# Reading a nanobody interface, one substitution at a time

The target is a DUF427 domain-containing protein from Gammaproteobacteria; the sequence shown may be one domain of it. The binder is a nanobody, a single-domain antibody of 122 residues. Every structure and every outcome here is computed, not measured, and any of the predicted binding effects may be wrong.

Target sequence: MSHLCIRLINSDELLVSADAGQVQQIEGNYYIHPDCIDKDKFETSDRIYNCPVKGTSYWVDVKTKRGYLNDICWVYPDPLPDYRHIAGWYGFYPEQRKYEIEI

Starting nanobody sequence: EVQLQASGGGFVQPGGSLRLSCAASGATLSDYYEGWFRQAPGKEREFVSAINLAGGERHYYADSVKGRFTISRDNSKNTVYLQMNSLRAEDTATYYCAWFRDGPIALKHEYWGQGTQVTVSS

Modelled complex:
Amino acid sequence: MSHLCIRLINSDELLVSADAGQVQQIEGNYYIHPDCIDKDKFETSDRIYNCPVKGTSYWVDVKTKRGYLNDICWVYPDPLPDYRHIAGWYGFYPEQRKYEIEI
Amino acid sequence: EVQLQASGGGFVQPGGSLRLSCAASGATLSDYYEGWFRQAPGKEREFVSAINLAGGERHYYADSVKGRFTISRDNSKNTVYLQMNSLRAEDTATYYCAWFRDGPIALKHEYWGQGTQVTVSS
Repeated sequence: MSHLCIRLINSDELLVSADAGQVQQIEGNYYIHPDCIDKDKFETSDRIYNCPVKGTSYWVDVKTKRGYLNDICWVYPDPLPDYRHIAGWYGFYPEQRKYEIEI
Repeated sequence: EVQLQASGGGFVQPGGSLRLSCAASGATLSDYYEGWFRQAPGKEREFVSAINLAGGERHYYADSVKGRFTISRDNSKNTVYLQMNSLRAEDTATYYCAWFRDGPIALKHEYWGQGTQVTVSS
């Protein structure tokens, strides 16, 4: 893989553009380097998920041209030790109704 | 629609063994953790063990059960097993199986089965 894009389904709006060194695939999910995340569009929420394996994560929302979407991705700011390599990276499911991942 | 069916609880003497089963019906998603939690009376629910098959099979255990409990999966039966050996009185609890994930989806990121009672007593 040389490049990864994440686009909204039906609007074709580009959410994420990342090079191979800015992507990790961990346990089936894509983790995207924070430099690829437009902080004017993506907003970390106060909604949490306490993963027994990886630690505490926060749901992330996104402002799109067509509106605000809740819980589009997630972030572990301080994951458990075995997962330190994804600290601060943004997790995306490979299959989701709201977007498509293009490689 | 995932439905989880837990079974295999019972009464056993200290040092004995039990095998718990969690059968799932519905689609199997490779990005779920499938696992076990337990809750003793007057205590908070605690993590016991999990398995994840995404990107290779990985097994997770709470420190209190490492070396005594083994988690495994039979994909042909869509069933996760918890083999509990060298049982102690402090393992007495209601055991729950659950599916859980990293982040948000259209489905709930946690799905829980009914509990099965494990009692370790002389």

Residues are numbered sequentially along each chain, not by an antibody scheme.

The target site is rich in aromatic residues. Its strands supply Asn29, Tyr31, Tyr49, Cys51, Lys54, Ser57, Trp59 and Trp74; its loops supply Glu27, Pro52, Val53, Asp71, Tyr76, Asp82, Tyr83 and Tyr93. Two charges matter most for what follows: negative Glu27 and positive Lys54.

On the starting nanobody, CDR3 does most of the work. Binder Asp102 forms a salt bridge with target Lys54 and hydrogen bonds to Asn29, Tyr31 and Tyr76. Around it, binder Phe100 meets Pro52 and Val53, Arg101 reaches Tyr49 and Tyr93, and Pro104 sits against Trp59, Asp71 and Trp74. From CDR1, Tyr33 bonds to Glu27 and Lys54.

This design is the first baseline. A mutant that ranks better becomes the new baseline, with all its substitutions; otherwise the baseline stays as it is.

## p.Gly103Val

Claim: the p.Gly103Val mutant and the baseline are predicted to bind the target about equally. True or false?

Result: False; the mutant is predicted to bind worse. Gly103, in CDR3, has no side chain, and its backbone hydrogen-bonds to target Tyr93. With valine the model finds no reliable placement, so the new contacts are unknown. The added bulk may be poorly tolerated in the loop as it stands.

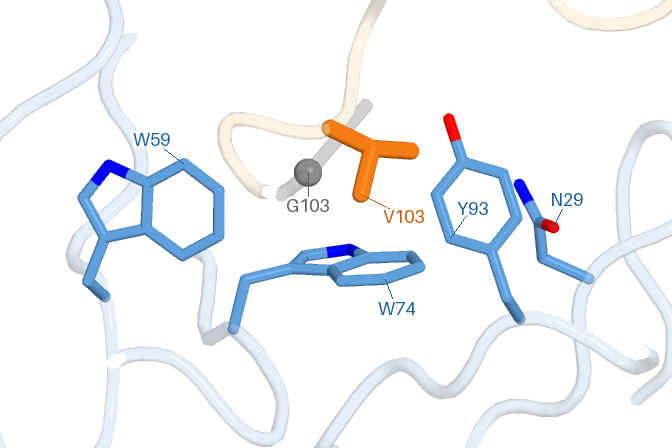
Close-up of p.Gly103Val near target Asn29, Trp59, Trp74 and Tyr93, with the old side chain gray, the new one orange and the target blue. Only one of the repeated predictions is pictured each time, with dashes for its possible hydrogen bonds; some don't hold up in repeat predictions, and the text doesn't count them.

## p.Arg58His and p.Ala106Tyr

Would the mutant carrying p.Arg58His and p.Ala106Tyr be a stronger or a weaker candidate for binding the target?

Result: Stronger, by prediction, and both substitutions carry forward. In CDR2, Arg58 only grazes target Glu27, while His58 rests against it. In CDR3, Ala106 has no steady target contact, while Tyr106 lies against target Arg97; the larger aromatic side chain probably offers more surface. Elsewhere, binder Tyr60 gains contact with Glu27 but loses its hydrogen bond to Tyr83, Pro104 gains Cys73, and His109 loses Tyr49. The two substitutions arrive together, so neither earns the credit alone.

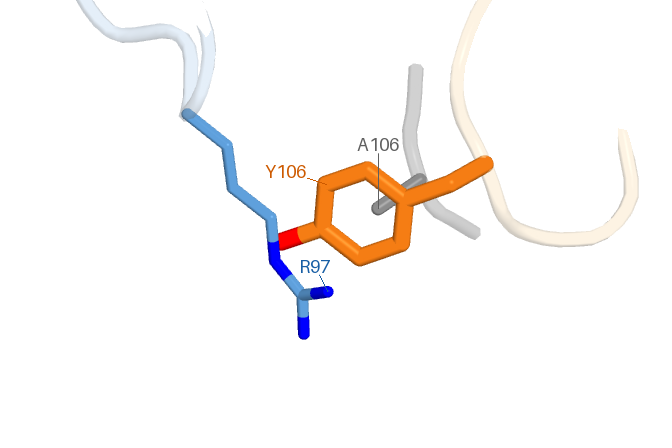
Close-up of p.Ala106Tyr beside target Arg97.

## p.Asp102Ile and p.Pro104Phe

Assume p.Asp102Ile and p.Pro104Phe are introduced together. Is binding to the target predicted to drop?

Result: Yes, it is predicted to drop by a large margin. In the baseline, Asp102 holds the Lys54 salt bridge and the bonds to Asn29, Tyr31 and Tyr76, although its negative charge also lies close to Glu27. Pro104 touches Trp59, Asp71, Cys73 and Trp74. The mutant has no dependable pose. Uncharged isoleucine cannot pair with Lys54, which probably hurts, but the share due to phenylalanine is unknown.

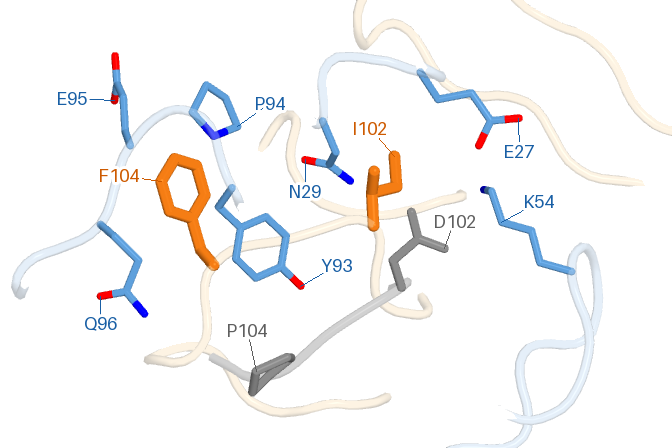
Close-up of p.Asp102Ile and p.Pro104Phe, laid onto the baseline's pose, near target Glu27, Asn29, Lys54 and Tyr93.

## p.Gly55Thr, p.Gly103Tyr and p.Tyr106Gln

Characterise the predicted effect of p.Gly55Thr, p.Gly103Tyr and p.Tyr106Gln, taken together, on binding to the target.

Result: Strongly unfavourable; predicted binding suffers badly. Before the change, Gly55 in CDR2 has only a marginal contact with target Gly28, Gly103 bonds to Tyr93 through its backbone, and Tyr106 lies against Arg97. Afterwards the model cannot place the binder with confidence. Glutamine gives up the aromatic ring at 106, and tyrosine puts a large side chain where glycine has none; either could contribute, and nothing here separates them.

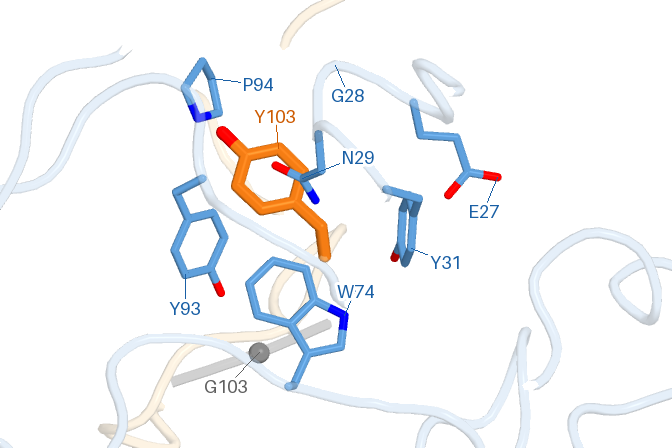
Close-up of p.Gly103Tyr, laid onto the baseline's pose, near target Glu27, Asn29, Tyr31, Trp74 and Tyr93.

## p.Gly103Asp

Would the p.Gly103Asp mutant be preferred over the baseline for engaging the target?

Result: No; the baseline is predicted to bind better. Gly103 again starts with just its backbone bond to Tyr93, and the aspartate version yields no trustworthy pose. A likely difficulty is charge: the new aspartate sits directly beside Asp102, itself already close to target Glu27, so negative charges crowd together.

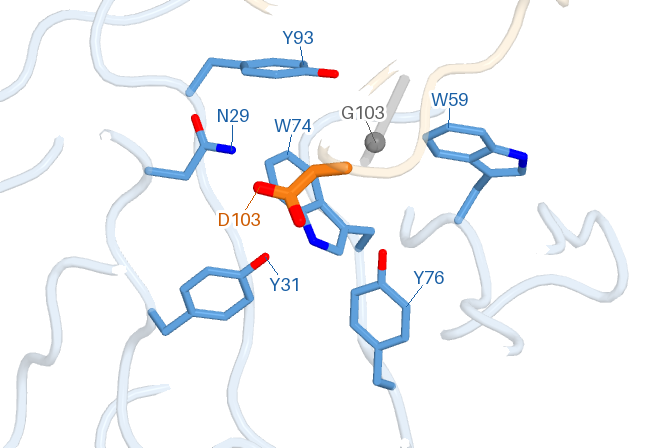
Close-up of p.Gly103Asp, laid onto the baseline's pose, near target Asn29, Tyr31, Trp74, Tyr76 and Tyr93.

## p.Arg101Lys and p.Gly103Ser

Claim: the mutant with p.Arg101Lys and p.Gly103Ser and the baseline are predicted to bind the target about equally. True or false?

Result: False; the mutant is predicted to bind far worse. Arg101 begins with a backbone hydrogen bond to Tyr49, plus a hydrogen bond and close contact with Tyr93, and Gly103 has its own backbone bond to Tyr93. The mutant's pose is too uncertain to read. Lysine keeps the positive charge at 101, so charge loss there is not the explanation, and the contacts offer no clear one.

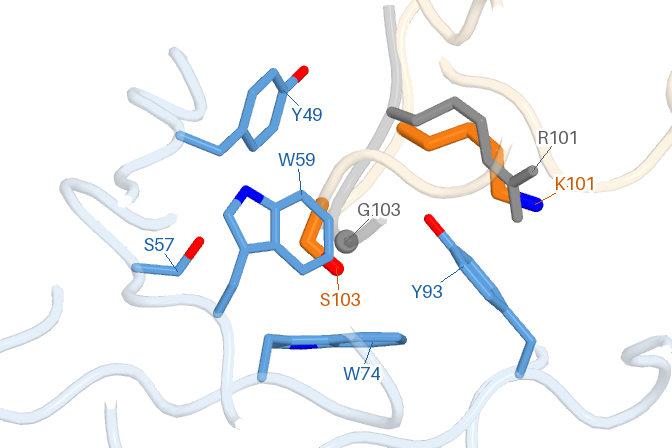
Close-up of p.Arg101Lys and p.Gly103Ser near target Tyr49, Ser57, Trp59, Trp74 and Tyr93.

## p.Phe100Leu, p.Asp102Gln and p.Pro104Ile

Would the mutant with p.Phe100Leu, p.Asp102Gln and p.Pro104Ile be a stronger or a weaker candidate for binding the target?

Result: Much weaker, according to the prediction. Three CDR3 contacts change at once: Phe100 against Pro52 and Val53, Asp102 with Lys54 and its polar neighbours, and Pro104 among Trp59, Asp71, Cys73 and Trp74. No firm pose emerges. Glutamine is polar but uncharged, so the salt bridge to Lys54 cannot survive; that is a plausible part of the loss, not a proven one.

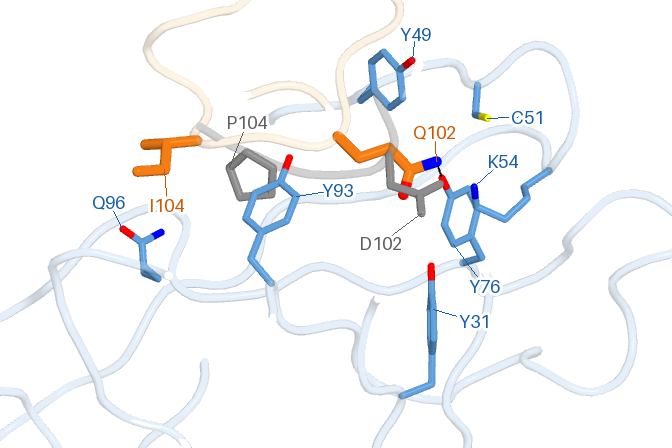
Close-up of p.Asp102Gln and p.Pro104Ile near target Tyr31, Tyr49, Lys54, Tyr76 and Tyr93.

## p.Asp102Phe

Assume p.Asp102Phe is introduced alone. Is binding to the target predicted to drop?

Result: Yes, and the predicted drop is large. Here position 102 is isolated. Asp102 supplies the salt bridge to Lys54 and hydrogen bonds to Asn29, Tyr31 and Tyr76; the phenylalanine mutant has no pose worth interpreting. The likely reason is that an aromatic, uncharged side chain cannot answer the positive charge of Lys54.

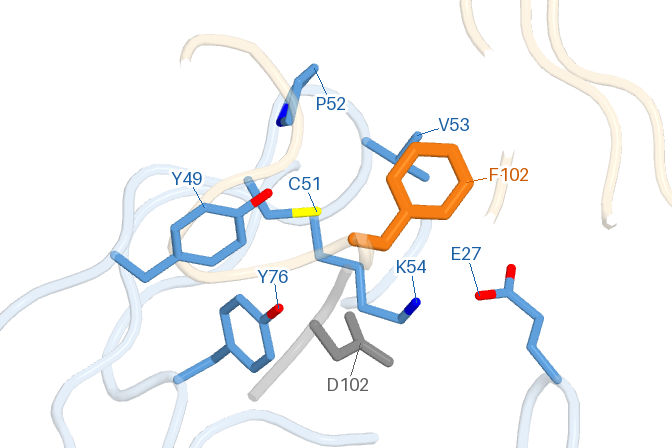
Close-up of p.Asp102Phe, laid onto the baseline's pose, near target Glu27, Tyr49, Val53, Lys54 and Tyr76.

## p.Gly55Asn, p.Asp102Arg and p.Gly103Asp

Characterise the predicted effect of p.Gly55Asn, p.Asp102Arg and p.Gly103Asp, taken together, on binding to the target.

Result: Strongly favourable; predicted binding improves by a wide margin, and all three substitutions carry forward. Asp103 now holds the Lys54 salt bridge and the bonds to Asn29, Tyr31 and Tyr76 that belonged to Asp102, touches Trp74, and keeps the backbone bond to Tyr93. Arg102 forms a salt bridge with Glu27, and its backbone bonds to Lys54 and Tyr76. Opposite charges now face both Glu27 and Lys54, a probable source of the gain.

Asn55 has no steady target contact, so its role is unclear. Elsewhere, Tyr33 gains Cys51 and a bond to Tyr83, and Tyr60 regains its bond to Tyr83. In exchange, His58 and Tyr60 lose contact with Glu27, and Arg101 no longer lies against Tyr93.

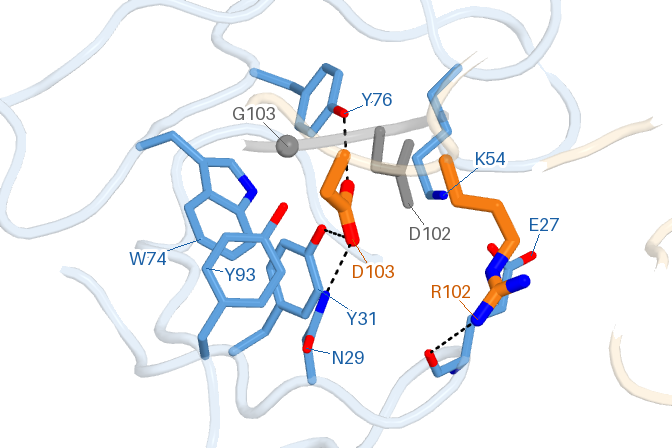
Close-up of p.Asp102Arg and p.Gly103Asp, with the old binder laid onto the new pose, near target Glu27, Asn29, Lys54, Trp74 and Tyr93.

## p.Arg102Asp, p.Asp103Gly and p.Tyr106Ala

Would the mutant with p.Arg102Asp, p.Asp103Gly and p.Tyr106Ala be preferred over the baseline for engaging the target?

Result: No; the baseline is predicted to bind far better. Asp102 recovers the Lys54 salt bridge and the bonds to Asn29, Tyr31 and Tyr76, but the Glu27 salt bridge vanishes and a negative charge again sits near Glu27. That reversal plausibly costs binding. Gly103 keeps only its backbone bond to Tyr93. Tyr106, by now just brushing Trp59 and Asp71, gives way to an alanine without steady contact. The pose also shifts, and Tyr33 loses Cys51 and its bond to Tyr83.

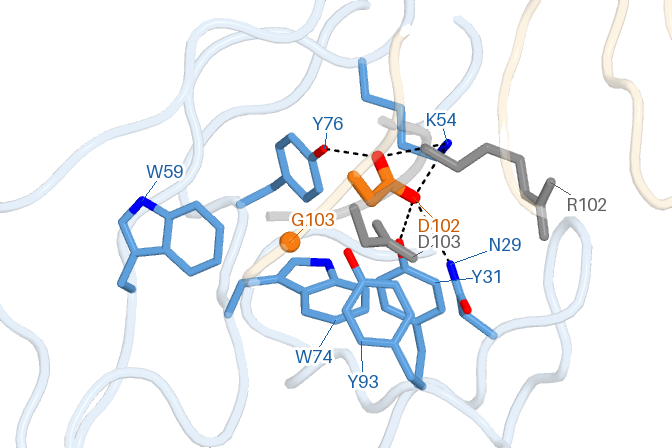
Close-up of p.Arg102Asp and p.Asp103Gly, with the old binder laid onto the new pose, near target Asn29, Lys54, Trp74, Tyr76 and Tyr93.

## p.Phe100Ile, p.Asp103Ser and p.Pro104Val

Claim: the mutant with p.Phe100Ile, p.Asp103Ser and p.Pro104Val and the baseline are predicted to bind the target about equally. True or false?

Result: False; the mutant is predicted to bind far worse. Phe100 meets Pro52 and Val53, Asp103 anchors to Lys54, and Pro104 now touches Tyr49, Ser57, Trp59 and Trp74 while its backbone bonds to Tyr93. The mutant's pose is unresolved. Serine has no charge for Lys54, a likely contributor among three simultaneous changes.

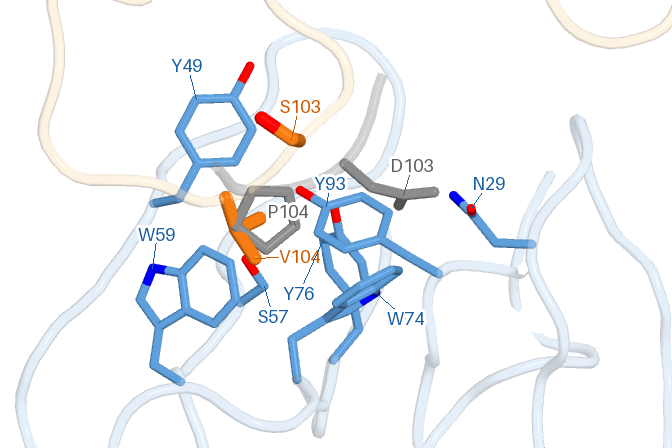
Close-up of p.Asp103Ser and p.Pro104Val near target Asn29, Tyr49, Trp59, Trp74 and Tyr93.

## p.Arg101Val and p.Pro104Gly

Would the mutant with p.Arg101Val and p.Pro104Gly be a stronger or a weaker candidate for binding the target?

Result: Much weaker, the prediction says. Arg101 starts with contact and a backbone bond at Tyr49 plus a hydrogen bond to Tyr93; Pro104 sits among Tyr49, Ser57, Trp59 and Trp74. The model gives no clear pose for the mutant. Glycine has no side chain to fill that aromatic surface, which may matter, but the effect of valine is not separated.

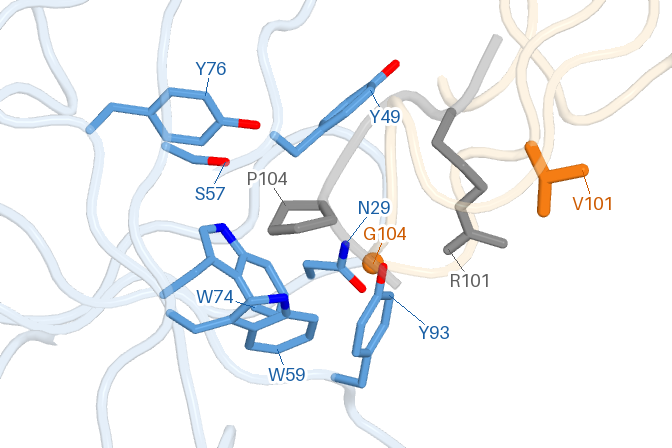
Close-up of p.Arg101Val and p.Pro104Gly, laid onto the baseline's pose, near target Tyr49, Ser57, Trp59, Trp74 and Tyr93.

## p.Arg101Lys and p.Tyr106Phe

Assume p.Arg101Lys and p.Tyr106Phe are introduced together. Is binding to the target predicted to drop?

Result: Yes, predicted binding drops by a large margin. Lys101 keeps the backbone bond to Tyr49 but loses the side-chain contact there and the hydrogen bond to Tyr93. Phe106 stays aromatic and makes slight contact with Trp59, no longer with Asp71. These losses look modest beside the size of the drop, so the contacts explain it only in part.

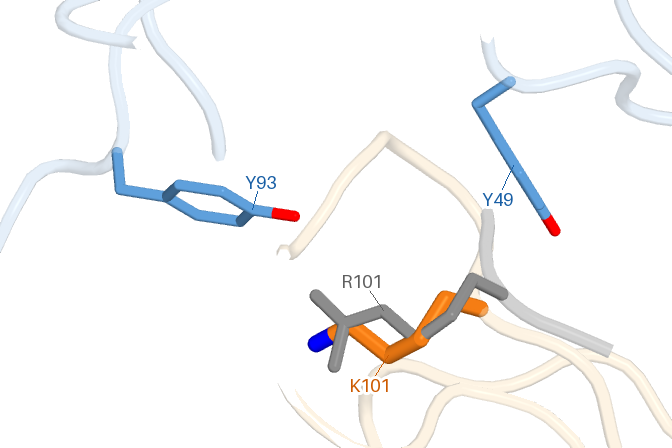
Close-up of p.Arg101Lys near target Tyr49 and Tyr93.

## p.Arg101Pro

Characterise the predicted effect of p.Arg101Pro on binding to the target.

Result: Strongly favourable; predicted binding improves greatly, and the substitution carries forward. Pro101 keeps the backbone bond to Tyr49 and the contact with that residue, yet gives up arginine's hydrogen bond to Tyr93, and His109 loses its own contact with Tyr49. The contacts therefore do not explain the gain. They do suggest that the bond from position 101 to Tyr93 is dispensable when proline sits there.

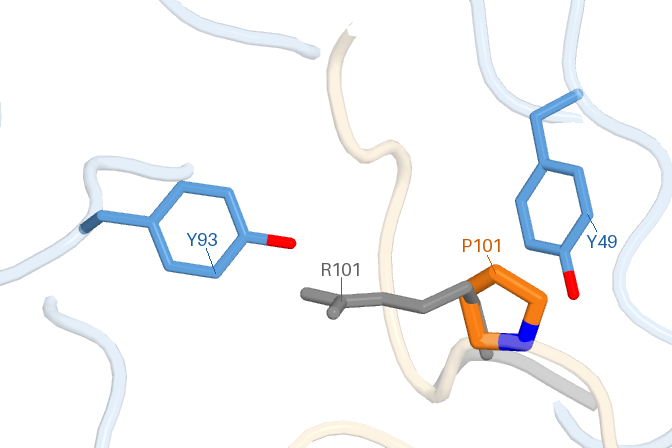
Close-up of p.Arg101Pro near target Tyr49 and Tyr93.

## p.Pro101Arg, p.Arg102Asp and p.Pro104Met

Would the mutant with p.Pro101Arg, p.Arg102Asp and p.Pro104Met be preferred over the baseline for engaging the target?

Result: No; the baseline is predicted to bind far better. In it, Arg102 pairs with Glu27 through a salt bridge and also bonds to that residue's backbone, while Pro101 and Pro104 both touch Tyr49. The mutant cannot be placed reliably. Aspartate at 102 puts a negative charge where a positive one answers Glu27, which probably contributes, alongside two other changes.

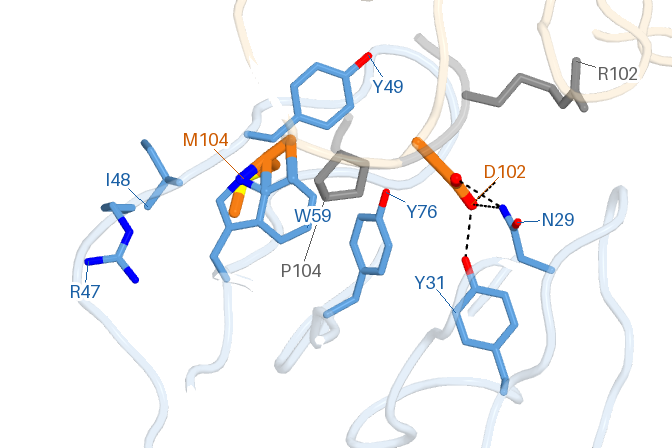
Close-up of p.Arg102Asp and p.Pro104Met near target Asn29, Tyr31, Tyr49, Trp59 and Tyr76.

## p.Pro101Met

Claim: the p.Pro101Met mutant and the baseline are predicted to bind the target about equally. True or false?

Result: False; the mutant is predicted to bind worse. Met101 retains both the backbone bond to Tyr49 and the contact with it. The one listed loss is elsewhere: Tyr33 no longer hydrogen-bonds to Tyr83. That may contribute, but nothing at position 101 itself accounts for the result.

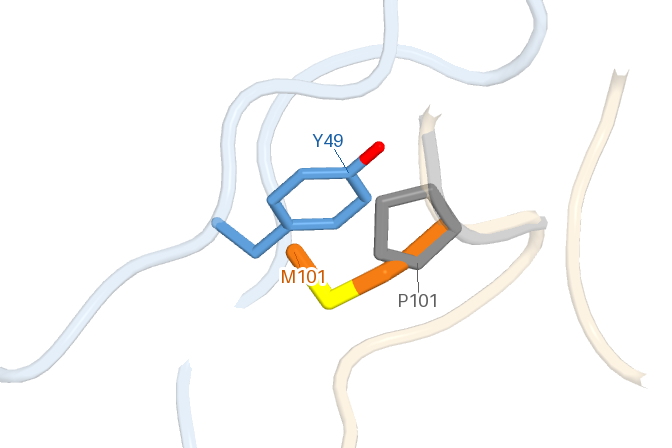
Close-up of p.Pro101Met near target Tyr49.

## p.Pro104Met

Would the p.Pro104Met mutant be a stronger or a weaker candidate for binding the target?

Result: Much weaker, in the model's judgement. Met104 keeps every contact of Pro104 and adds Ile48 and Tyr58. Meanwhile Tyr33 loses Cys51 and its bond to Tyr83, Phe100 loses Val53, and Asp103 comes close to like-charged Glu27. Those side effects plausibly outweigh the extra local contact.

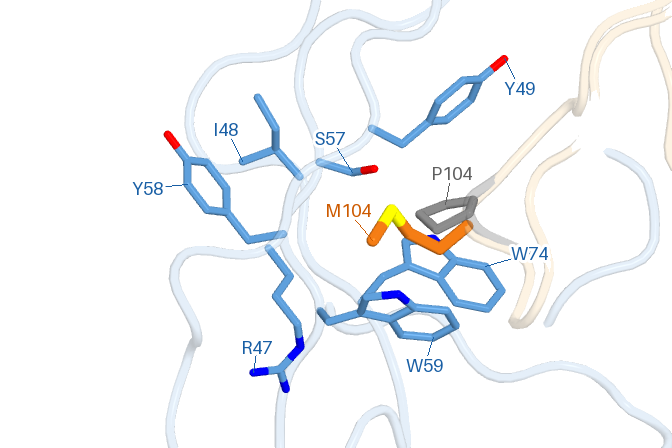
Close-up of p.Pro104Met near target Ile48, Tyr49, Ser57, Trp59 and Trp74.

## p.Tyr33Phe, p.Asp103Ser and p.Pro104Ser

Assume p.Tyr33Phe, p.Asp103Ser and p.Pro104Ser are introduced together. Is binding to the target predicted to drop?

Result: Yes, a large drop is predicted. Tyr33 hydrogen-bonds to Glu27, Lys54 and Tyr83, and phenylalanine has no hydroxyl to do so. Serine at 103 lacks the charge that pairs with Lys54. Both losses probably matter, but the mutant has no settled pose, and the part played by Ser104 is hidden.

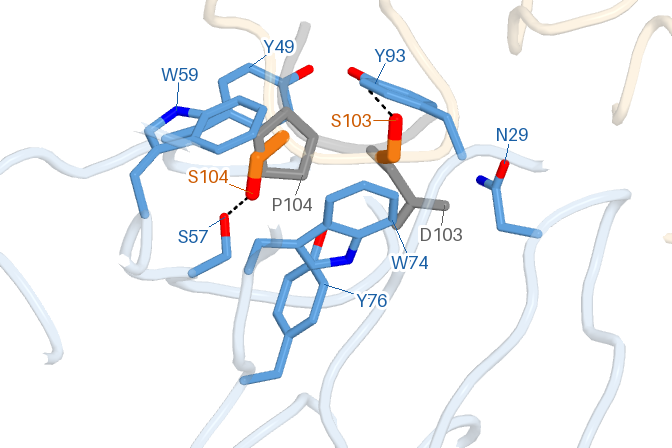
Close-up of p.Asp103Ser and p.Pro104Ser near target Asn29, Tyr49, Trp59, Trp74 and Tyr93.

## p.Phe100Asn and p.Asp103Asn

Characterise the predicted effect of p.Phe100Asn and p.Asp103Asn, taken together, on binding to the target.

Result: Strongly unfavourable; predicted binding falls sharply. Phe100 lies against Pro52 and Val53, where asparagine is smaller and more polar. Asparagine at 103 is close in size to aspartate but uncharged, so it cannot keep the Lys54 salt bridge. Either change could be responsible, and the mutant's pose is not clear enough to say.

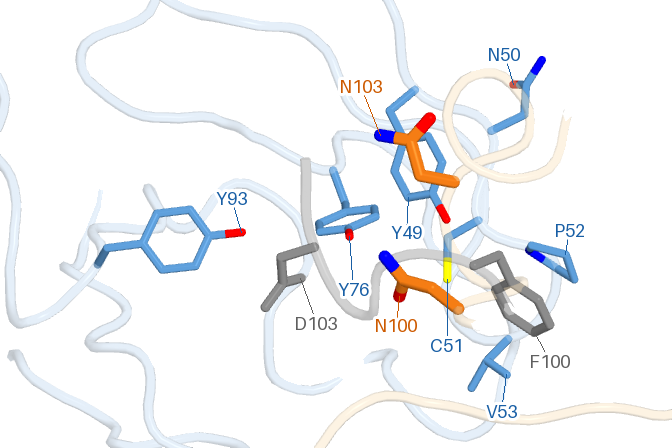
Close-up of p.Phe100Asn and p.Asp103Asn, laid onto the baseline's pose, near target Tyr49, Pro52, Val53, Tyr76 and Tyr93.

## The best design

The overall best is the baseline set by p.Arg101Pro. Relative to the start it carries p.Gly55Asn, p.Arg58His, p.Arg101Pro, p.Asp102Arg, p.Gly103Asp and p.Ala106Tyr, and it is predicted to bind far better.

Best nanobody sequence: EVQLQASGGGFVQPGGSLRLSCAASGATLSDYYEGWFRQAPGKEREFVSAINLANGEHHYYADSVKGRFTISRDNSKNTVYLQMNSLRAEDTATYYCAWFPRDPIYLKHEYWGQGTQVTVSS

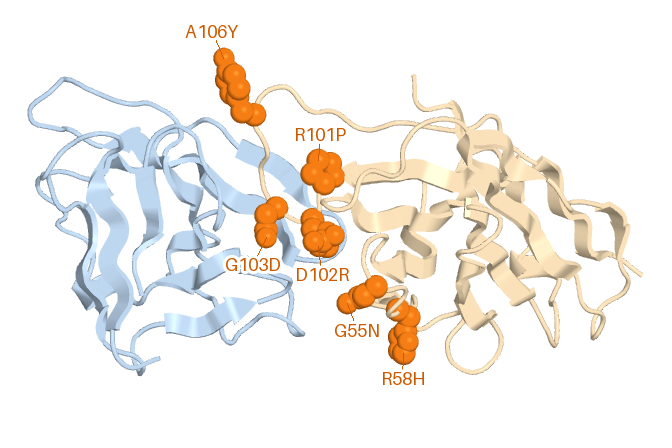
The whole complex, with the target pale blue, the binder pale orange, and side chains that differ from the start shown as orange spheres.

## What this target wants from a binder

The predictions favor a CDR3 that matches the site's charges in order. Position 102 does best with a positive side chain facing Glu27, and position 103 with a negative one facing Lys54. The two belong together: aspartate at 103 ranks worse while Asp102 is still beside it, and the large gain comes when both change, with p.Gly55Asn alongside. Uncharged residues at whichever position serves Lys54 always rank far worse, though only p.Asp102Phe shows this alone.

Proline is favored at 101 and 104. At 101, arginine and methionine both rank below it in single changes, for reasons the contacts leave open. At 104, methionine alone ranks far worse despite touching more of the target, so added contact is no guarantee. The other replacements there also fail, but always in company.

Phe100, against Pro52 and Val53, and Tyr33, bonding to Glu27, Lys54 and Tyr83, look worth keeping: an aromatic side chain at the first, an aromatic with a hydroxyl at the second. Neither is tested alone, so that advice is softer. His58 and Tyr106 enter together with a gain, and their separate value is unknown.

What the predictions advise against is negative charge crowding Glu27, loss of the charge that pairs with Lys54, and changes to several CDR3 anchors at once.